Researcher: Our target is a protein annotated as twin-arginine translocation pathway signal, and the stretch used here may be only one domain of it. The Tat pathway moves folded proteins across bacterial membranes. The binder is a nanobody, and both chains are numbered straight through, not by an antibody scheme.

Target sequence: MTNQITRRTILAAAPALACGPSVSMAAPHDPLPAWFEEWKKLQHGVDNEDLEYEDCAATLLDLEEKICTTPPATRLGAIAQLEYAMDDFGDYLFGNIWKDHDRKLFANLLTGLKAGV

Starting nanobody: QVQLVESGGGLVQAGGSLTLSCVASGRNFYPKFMGWFRQAPGKEREFVAAIAWSSGFTNYADSVKGRFTISRDDAKNTVYLQMNSLKPEETAVYYCAAQVSYKSVTNPSNYLYWGQGTQVTVSS

Backbone model:
């Protein structure tokens, strides 16, 4: 059997406070939060002229594609995708056709997701 | 190393037409938007038109809608501005610009790359 990413399969639990096995879930493989944080660092660095676009361009394109085309496995992943959409191209998605209701709807959705509702 | 070079400016009579071209060159250059701005003496640089490079979606300033057309030729890395029914108040230096983010196309601060400009003069 080839090694799958065995951490996903084997890291099933960690104990909380009891002596039993830890219930630390092996994080589902949801790379979206990390991809968004990297995208944000690079894009803001380019926007602020702290980074050269030509040095970041291929990485930015790759991150943008992956963030847009990978289904989230966790709520934090879904939050990252929504935050990316609002940060990168929200100016073109919202506020143009339906007053500002579309922007407000997505902001309220993000607030609810972060709050756990 | 990325360069934008405008051409096609000149003198034209009111009501006339002119086509501007902007050739992009350089490696690792993947613009999200290409745009045209103009600046008359003593005025701020103002948005004219933009095109989304991948989709071809266009945006125009209200003052030029129906008279100006922005277009692109992917094979030549070139963007064009066809200007019809030109008015004397459209006399300005016209700049090609490129944005590598999906920020507002009308804000010149969102554009990282600029050409040196081409003069358009519309005589009465």
């Amino acid at each position: 059997m080839t090694n799958q990413i065995t951490r996903r399969t084997i890291l099933a639990a960690a104990p909380a406070l009891a002596c039993g096995p830890s219930v630390s879930m092996a994080a589902p493989h949801d790379p979206l939060p990390a991809w968004f944080e990297e995208w944000k660092k690079l894009q803001h660095g380019v926007d602020n002229e702290d980074l050269e676009y030509e040095d970041c361009a291929a990485t930015l394109l790759d991150l943008e594609e992956k963030i847009c085309t990978t289904p989230p496995a966790t709520r934090l992943g879904a939050i990252a995708q929504l935050e990316y959409a609002m940060d990168d191209f929200g100016d073109y998605l919202f506020g143009n056709i339906w007053k500002d209701h579309d922007r407000k709807l997505f902001a309220n959705l993000l607030t609810g997701l972060k709050a756990g509702v | 190393q990325v360069q934008l070079v405008e051409s096609g400016g000149g003198l034209v009579q009111a009501g006339g037409s002119l086509t501007l071209s902007c050739v992009a060159s350089g490696r690792n250059f993947y613009p999200k938007f290409m745009g045209w701005f103009r600046q008359a003496p003593g005025k701020e640089r103002e948005f004219v038109a933009a095109i989304a490079w991948s989709s071809g979606f266009t945006n125009y300033a209200d003052s030029v809608k129906g008279r100006f057309t922005i277009s692109r030729d992917d094979a030549k890395n070139t963007v064009y501005l066809q200007m019809n029914s030109l008015k004397p108040e459209e006399t300005a230096v016209y700049y090609c610009a490129a944005q590598v983010s999906y920020k507002s196309v009308t804000n010149p601060s969102n554009y990282l790359y600029w050409g040196q400009g081409t003069q358009v003069t519309v005589s009465s």

What does the site look like?

Modeller: It is mostly helical. The helices contribute Gln43, Val46, Asp47, Tyr53, Glu54, Asp55, Ala57, Leu61, Glu64, Asp88, Phe89 and Tyr92, while Glu49 and Glu52 sit in loops. So the surface is rich in acids, with greasy and aromatic patches between them. Everything I say about binding is estimated from modelled structures and hasn't been tested in the lab.

Researcher: The first step is tyrosine 102 to aspartate, in CDR3. Tyr102 rests against the target's Asp88 and Phe89. Is this variant predicted to be worse at binding than the parent?

Modeller: Yes, worse, so the parent stays. The model gives no reliable placement for Asp102. Probably the mutation loses the ring and sets a negative charge near Asp88.

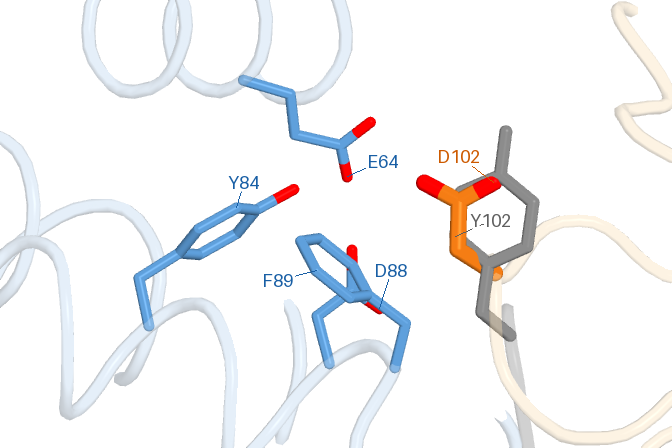
Tyrosine 102 to aspartate, with the old side chain in gray, the new one in orange and target residues, including Asp88 and Phe89, in blue. Each close-up shows one of several predicted models, with close polar atoms joined by dashes; a bond that most other predictions lack is treated as absent in the text.

Researcher: Next, four mutations together: tyrosine 30 to arginine and phenylalanine 33 to tyrosine in CDR1, valine 100 to phenylalanine and serine 104 to proline in CDR3. Tyr30 touches Ala57 and Leu61, and its backbone hydrogen-bonds to Tyr53. Phe33 lies on Tyr92, Val100 on Tyr53, and Ser104 just grazes Tyr92. Would you be able to tell me whether the set damages the interface?

Modeller: Yes, binding is predicted to suffer, and the parent is kept. None of the new contacts can be read with confidence. A charged Arg30 may suit greasy Ala57 and Leu61 poorly, but the four changes can't be separated.

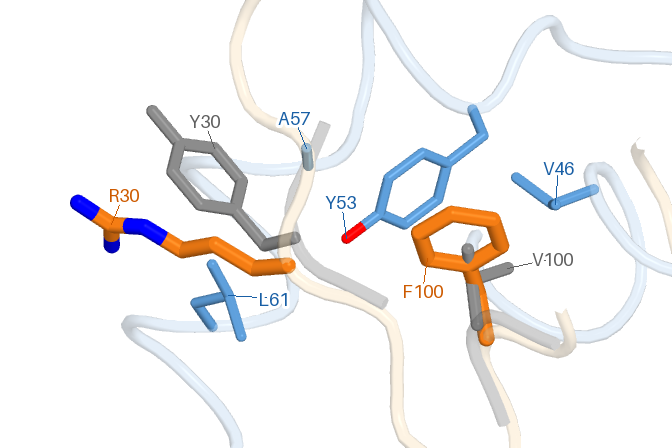
Tyrosine 30 to arginine and valine 100 to phenylalanine, near target residues Tyr53, Ala57 and Leu61.

Researcher: Now glutamine 99 to leucine, in CDR3. Gln99 has no lasting contact with the target. If we introduced it, should we expect the binder to improve?

Modeller: Yes, improvement is expected, and this variant becomes the parent. Leu99 doesn't touch the target either. The one visible gain is that Tyr102 now also meets Tyr92, and the contacts don't show how Leu99 would cause that.

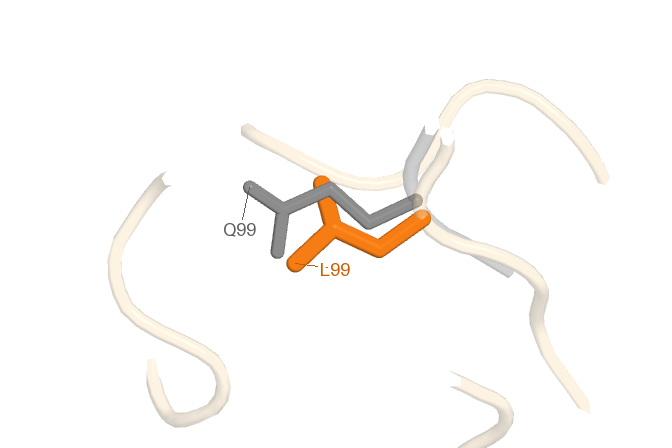
Glutamine 99 to leucine, with no target residue close enough to be drawn.

Researcher: On that parent, take phenylalanine 29 to tyrosine, tyrosine 30 to leucine, valine 105 to leucine and tyrosine 113 to aspartate. Phe29 brushes Tyr53 and Val105 brushes Tyr92. Tyr30 holds Tyr53, Ala57 and Leu61, and Tyr113, in CDR3, touches Tyr53 and Glu54 and hydrogen-bonds to Glu54. Is the set expected to increase affinity?

Modeller: No; a large decrease is expected, so the parent is unchanged. The new side chains have no trustworthy positions. Asp113 would probably be repelled by Glu54, though the other three mutations could contribute.

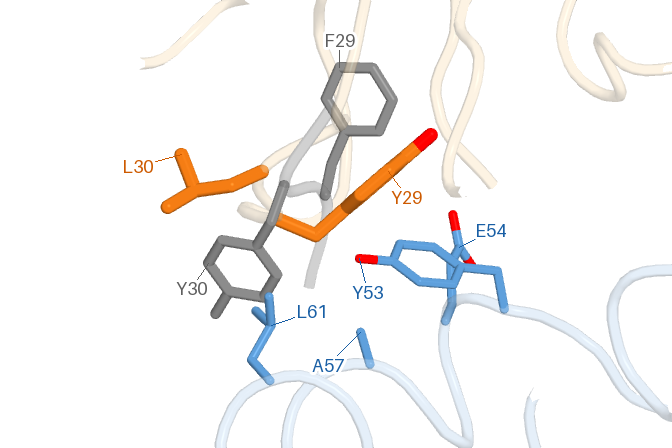
Tyrosine 30 to leucine and phenylalanine 29 to tyrosine, near target residues Tyr53, Glu54, Ala57 and Leu61.

Researcher: The next step combines tyrosine 102 to phenylalanine, serine 104 to tyrosine and tyrosine 113 to serine. Tyr102 touches Asp88, Phe89 and Tyr92, Ser104 grazes Tyr92, and Tyr113 is held by Tyr53 and Glu54. Hypothetically, would this make the binder worse or better?

Modeller: Much worse, by prediction; the parent stands. Phe102 keeps Asp88 and Phe89 but loses Tyr92. Tyr104 gains contact with Asp91 and hydrogen bonds to it, while Ser113 touches nothing steadily. Serine is probably too small to replace Tyr113, but the loss can't be pinned on one mutation.

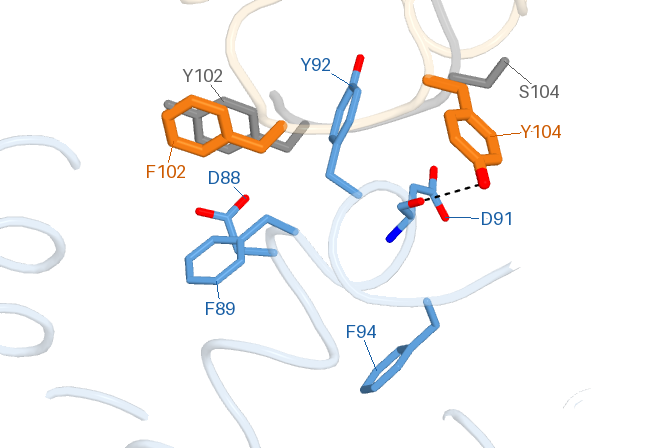
Tyrosine 102 to phenylalanine and serine 104 to tyrosine, near target residues Asp88, Phe89, Asp91 and Tyr92.

Researcher: Consider tyrosine 102 to arginine alone, replacing the ring that meets Asp88, Phe89 and Tyr92. Is the variant predicted to be worse than the parent?

Modeller: Yes, worse, and it isn't carried forward. Arg102 forms salt bridges with Asp47 and Asp87 and a hydrogen bond to His44, but the whole binder moves. Val2 and Asn28 let go of Glu54, and Tyr30 loses Ala57. The new charge pairs probably don't repay the lost aromatic contact.

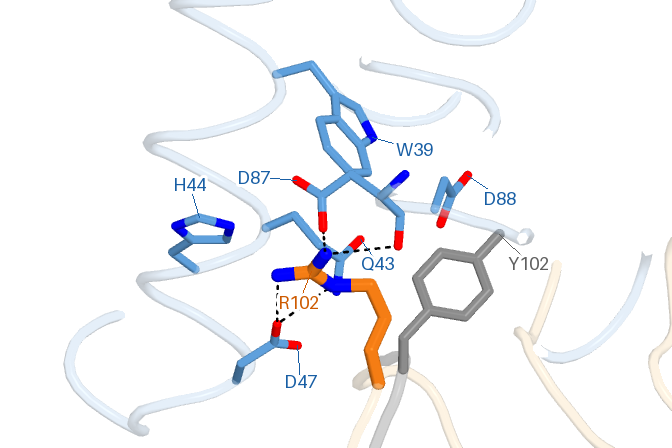
Tyrosine 102 to arginine, with the old binder laid onto the new pose, near target residues His44, Asp47, Asp87 and Asp88.

Researcher: Then lysine 32 to arginine in CDR1, with serine 104 to glycine, valine 105 to threonine and tyrosine 113 to serine. Lys32 has a salt bridge with Glu64, Ser104 and Val105 skim Tyr92, and Tyr113 engages Tyr53 and Glu54. Can you tell me whether this damages the interface?

Modeller: Yes, binding is predicted to suffer badly, and the parent remains. No new contact is modelled confidently. Arg32 keeps the positive charge, so charge alone doesn't explain the drop. Ser113 may again be too small, but nothing isolates it.

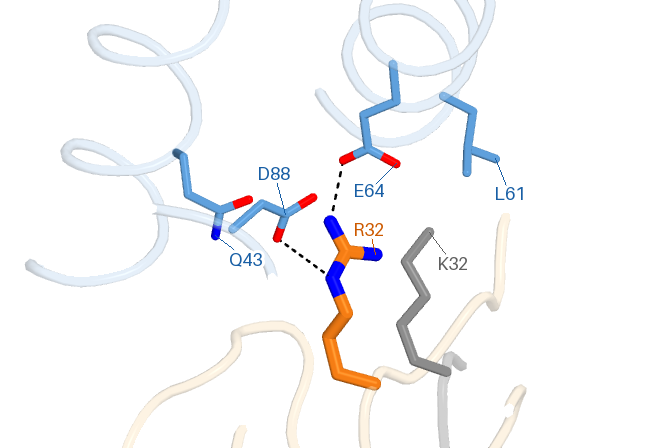
Lysine 32 to arginine, near target residues Leu61, Glu64 and Asp88.

Researcher: If we introduced lysine 32 to arginine, tyrosine 102 to arginine, serine 104 to arginine and tyrosine 113 to leucine, should we expect improvement? The old residues are Lys32 on Glu64, Tyr102 on Asp88, Phe89 and Tyr92, Ser104 at the edge of Tyr92, and Tyr113 on Tyr53 and Glu54.

Modeller: No, expect a steep decline; the parent holds its place. The model can't place the new side chains dependably. Leu113 can't hydrogen-bond to Glu54 through its side chain, which is one plausible cost among four mutations.

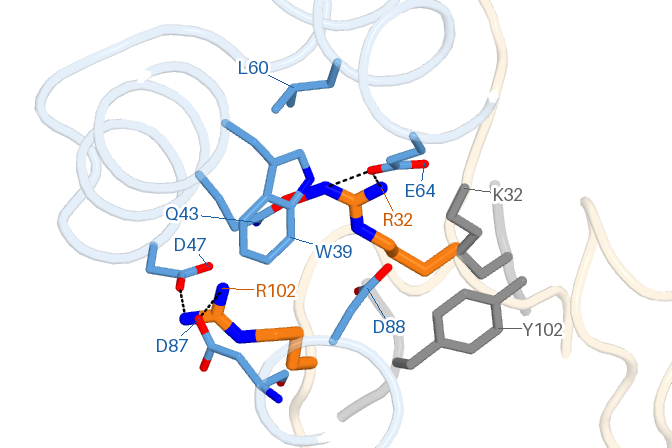
Tyrosine 102 to arginine and lysine 32 to arginine, near target residues Asp47, Glu64, Asp87 and Asp88.

Researcher: Next come phenylalanine 29 to leucine, serine 101 to glutamine, tyrosine 102 to glutamate and leucine 112 to isoleucine. Phe29 lightly meets Tyr53, Ser101 Gln43, and Leu112 Val46 and Tyr53, while Tyr102 has its fuller contact with Asp88, Phe89 and Tyr92. Is an increase in affinity expected?

Modeller: No; a large decrease is expected, leaving the parent as it was. The new contacts are too uncertain to describe. Glu102 would probably be repelled by Asp88, but the set doesn't isolate that effect.

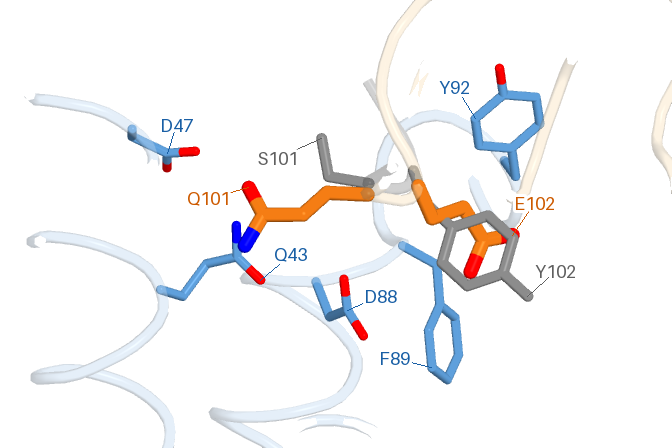
Tyrosine 102 to glutamate and serine 101 to glutamine, laid onto the earlier design's pose, near target residues Gln43, Asp47, Asp88 and Tyr92.

Researcher: Hypothetically, would phenylalanine 29 to isoleucine, phenylalanine 33 to glycine and valine 100 to leucine make the binder worse or better? Phe29 just reaches Tyr53, Phe33 sits on Tyr92, and Val100 on Tyr53.

Modeller: Far worse, by prediction, so the parent stays in use. The contacts can't be resolved. Gly33 has no side chain to cover Tyr92, a likely loss, though all three mutations came together.

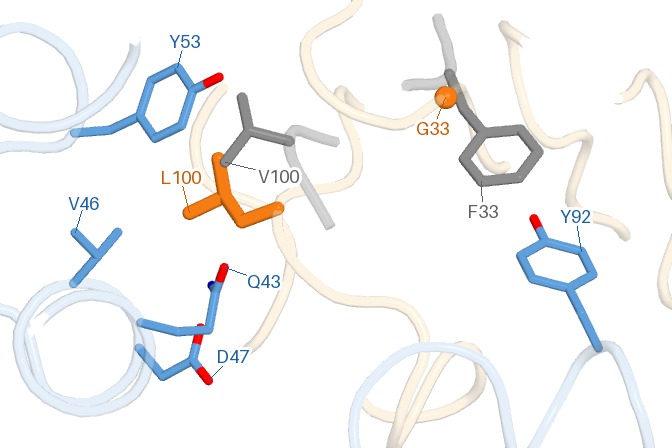
Valine 100 to leucine and phenylalanine 33 to glycine, near target residues Val46, Tyr53 and Tyr92.

Researcher: Another set has valine 100 to leucine, tyrosine 102 to phenylalanine and tyrosine 113 to tryptophan. Val100 touches Tyr53, Tyr102 covers Asp88, Phe89 and Tyr92, and Tyr113 bonds to Glu54 beside Tyr53. Is this variant predicted to be worse than the parent?

Modeller: Yes, far worse, and the parent is retained. All three replacements are still greasy, and without a dependable pose the contacts don't explain the size of the drop.

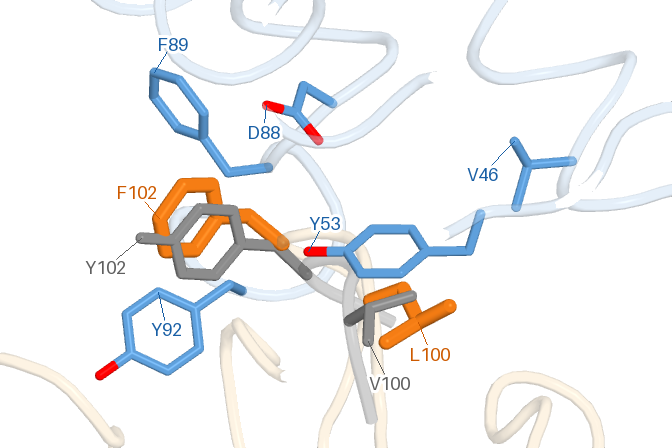
Tyrosine 102 to phenylalanine and valine 100 to leucine, near target residues Tyr53, Asp88, Phe89 and Tyr92.

Researcher: What about tyrosine 30 to leucine, lysine 103 to arginine and tyrosine 113 to alanine? Tyr30 meets Tyr53, Ala57 and Leu61. Lys103, in CDR3, has a salt bridge with Asp47 and a backbone hydrogen bond to Tyr92, and Tyr113 holds Tyr53 and Glu54. Does the set damage the interface?

Modeller: Yes, binding is predicted to be worse, and the parent carries on. Leu30 keeps its predecessor's contacts, and Arg103 adds a salt bridge with Asp87. But Ala113 touches nothing steadily, and Tyr102 loses Tyr92. Alanine is probably too short to reach Glu54, though its share of the loss is unknown.

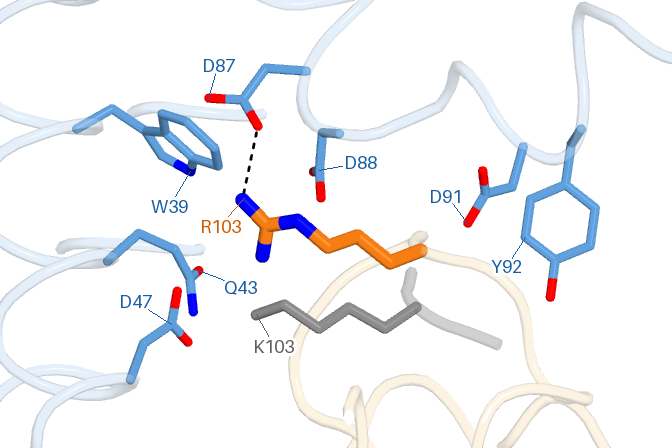
Lysine 103 to arginine, near target residues Asp47, Asp87, Asp88 and Tyr92.

Researcher: If we introduced tyrosine 30 to phenylalanine, valine 100 to phenylalanine, valine 105 to phenylalanine and tyrosine 113 to arginine, should we expect improvement? Tyr30 holds Tyr53, Ala57 and Leu61, Val100 touches Tyr53, Val105 grazes Tyr92, and Tyr113 meets Tyr53 and Glu54.

Modeller: Yes, improvement is expected, and this variant is the new parent. Arg113 forms salt bridges with Glu52 and Glu54, and Phe105 now rests firmly on Tyr92. Phe100 stays on Tyr53, while Phe30 keeps Tyr53 and Leu61 but not Ala57. Gln1 also reaches Glu52 and Glu54. Opposite charges at 113 probably help, but the credit belongs to the set.

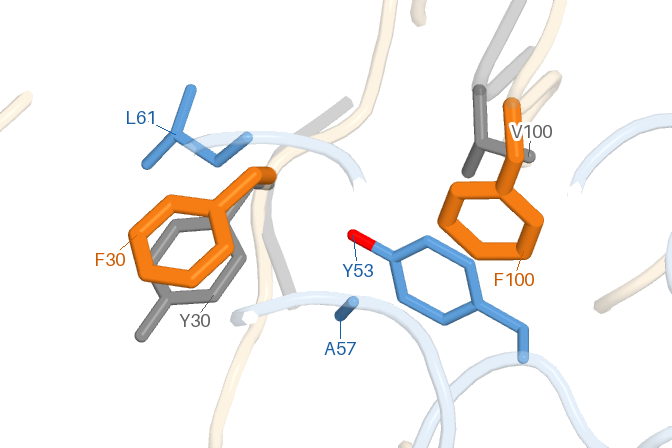
Tyrosine 30 to phenylalanine and valine 100 to phenylalanine, near target residues Tyr53, Ala57 and Leu61.

Researcher: From this parent, take serine 101 to glutamine alone. Ser101 only skims Gln43 and Asp47. Is it expected to increase affinity?

Modeller: No; a large decrease is expected, and the mutation is dropped. Gln101 does gain contact with Gln43 and a hydrogen bond to Asp47. Meanwhile Lys103 switches from Asp47 to Asp87, Asn28 loses its bond to Tyr53, and Leu112 leaves Glu49. The larger side chain probably disturbs its neighbours, though these shifts hardly account for so large a drop.

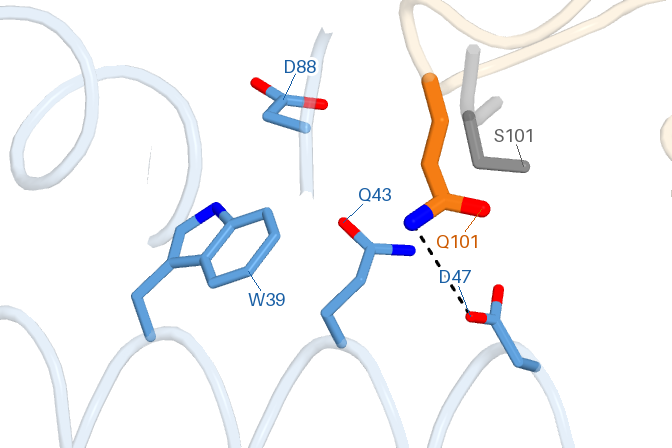
Serine 101 to glutamine, near target residues Gln43, Asp47 and Asp88.

Researcher: Hypothetically, would tyrosine 102 to proline make the binder worse or better? Tyr102 lies against Asp88, Phe89 and Tyr92.

Modeller: Much worse, by prediction; the parent is kept. Pro102 touches Gln43, Asp87 and Asp88 but not Phe89 or Tyr92. Lys32 gains a salt bridge with Asp88, yet losing the aromatic ring probably costs more.

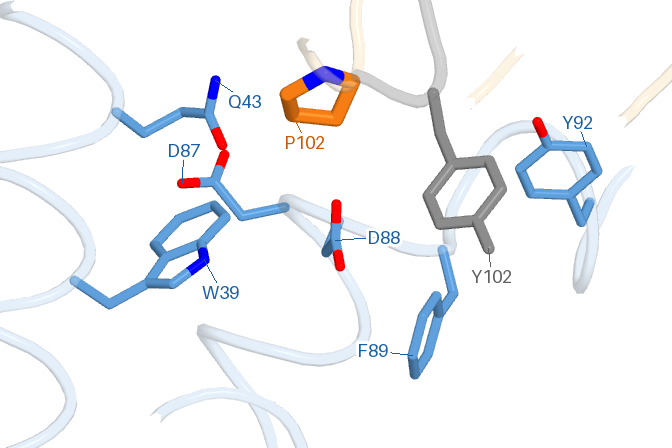
Tyrosine 102 to proline, near target residues Gln43, Asp87, Asp88, Phe89 and Tyr92.

Researcher: Next, phenylalanine 30 to aspartate, serine 101 to lysine, serine 109 to alanine and arginine 113 to tyrosine. Phe30 holds Tyr53 and Leu61, Ser101 skims Gln43 and Asp47, Ser109 has no steady contact, and Arg113 pairs with Glu52 and Glu54. Is this variant predicted to be worse than the parent?

Modeller: Yes, far worse, so nothing changes in the parent. The new contacts can't be trusted. Tyr113 would give up the charge pairing with Glu52 and Glu54, a plausible cost that the set doesn't isolate.

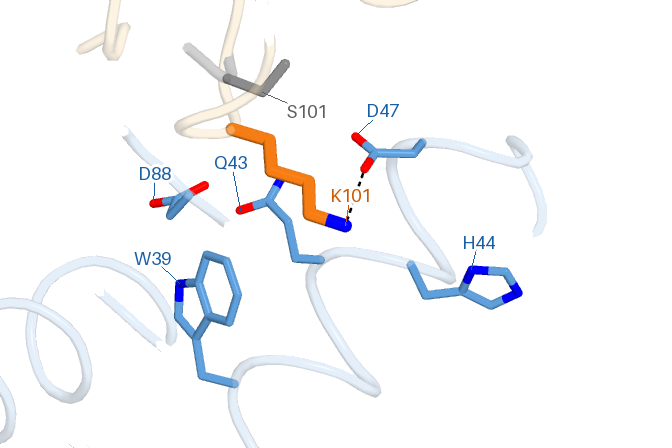
Serine 101 to lysine, near target residues Gln43, His44, Asp47 and Asp88.

Researcher: Now arginine 27 to tyrosine in CDR1, serine 54 to phenylalanine in CDR2 and serine 104 to aspartate in CDR3. Arg27 brushes Glu54, Ser54 touches nothing steadily, and Ser104 grazes Tyr92. Would these damage the interface?

Modeller: No, they likely benefit binding, and the variant becomes the parent. Tyr27 rests on Glu54 and hydrogen-bonds to Asp55. Phe54 just reaches Leu61, and Asp104 still only grazes Tyr92. Tyr27's added contacts are the likeliest help, but the three aren't separated.

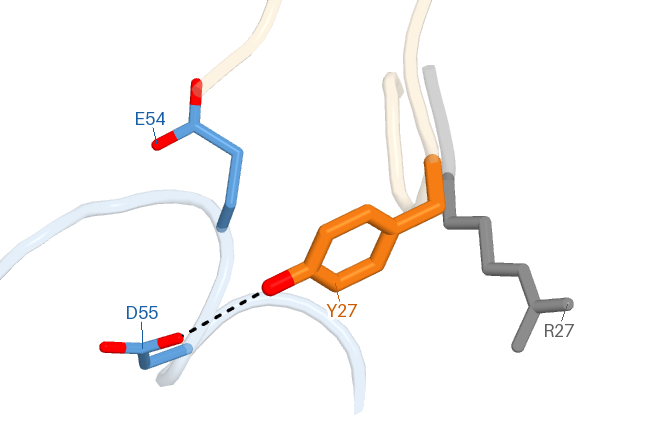
Arginine 27 to tyrosine, near target residues Glu54 and Asp55.

Researcher: If we introduced asparagine 28 to isoleucine, phenylalanine 100 to isoleucine and phenylalanine 105 to glutamate, should we expect improvement? Asn28 hydrogen-bonds to the backbone of Glu54 and touches Ala57. Phe100 lies on Tyr53, with a backbone hydrogen bond to Gln43, and Phe105 covers Tyr92.

Modeller: No, expect a large decline; the parent stays. No dependable contacts emerge. Ile28 can't make Asn28's side-chain hydrogen bond, which may be part of the cost.

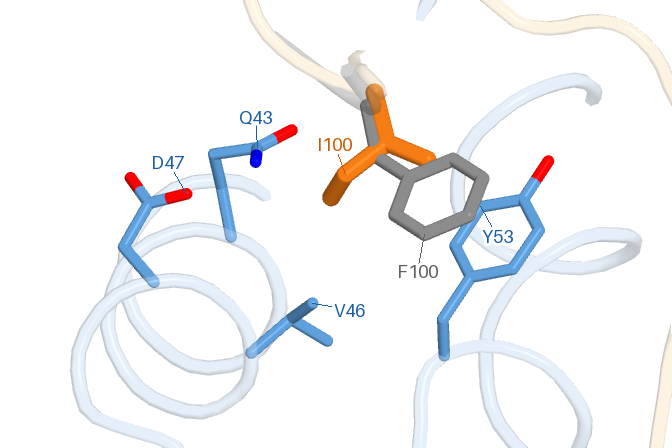
Phenylalanine 100 to isoleucine, near target residues Gln43, Val46, Asp47 and Tyr53.

Researcher: So which design is the overall best?

Modeller: The one with tyrosine 27, phenylalanine 54 and aspartate 104, built on the two earlier gains. It is predicted to bind far better than the start, and its modelled interface is moderately confident.

Final nanobody: QVQLVESGGGLVQAGGSLTLSCVASGYNFFPKFMGWFRQAPGKEREFVAAIAWFSGFTNYADSVKGRFTISRDDAKNTVYLQMNSLKPEETAVYYCAALFSYKDFTNPSNYLRWGQGTQVTVSS

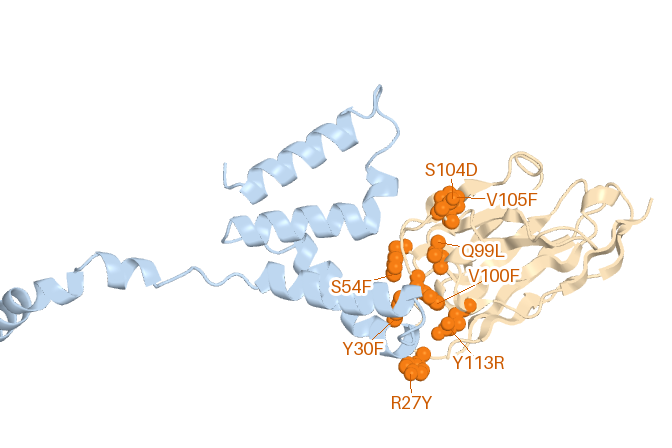
The whole final complex, with the target in pale blue, the binder in pale orange and the side chains that differ from the start as orange spheres.

Researcher: What does this target want from a binder?

Modeller: The predictions favor tyrosine at 102, against Asp88, Phe89 and Tyr92. This is the best-supported lesson: aspartate, arginine and proline each lose there on their own, and phenylalanine and glutamate appear only in losing sets.

At 113, they favor a positive side chain facing Glu52 and Glu54. Arginine arrives in a winning set, and every other replacement tried there sits in a losing one, but none was tested alone.

Aromatic residues seem to suit 30, 33 and 105, against Tyr53 and Leu61 for the first and Tyr92 for the other two. Phenylalanine at 100 is less certain, since it appears in both a losing and a winning set. Tyrosine at 27 looks useful beside Glu54 and Asp55, and Lys32 is worth keeping for Glu64, though neither is isolated.

Position 101 is best left as a small serine, since glutamine alone is predicted to cost a great deal. Leucine at 99 helps by itself, for reasons the contacts don't reveal.

Avoid placing acids against the target's acids, as at 102 or 113. That isn't a ban on acids everywhere, because aspartate 104, beside Tyr92, belongs to a winning set. And don't judge a mutation by its new bonds alone: arginine 102 and glutamine 101 both gain some, and both are predicted to bind worse.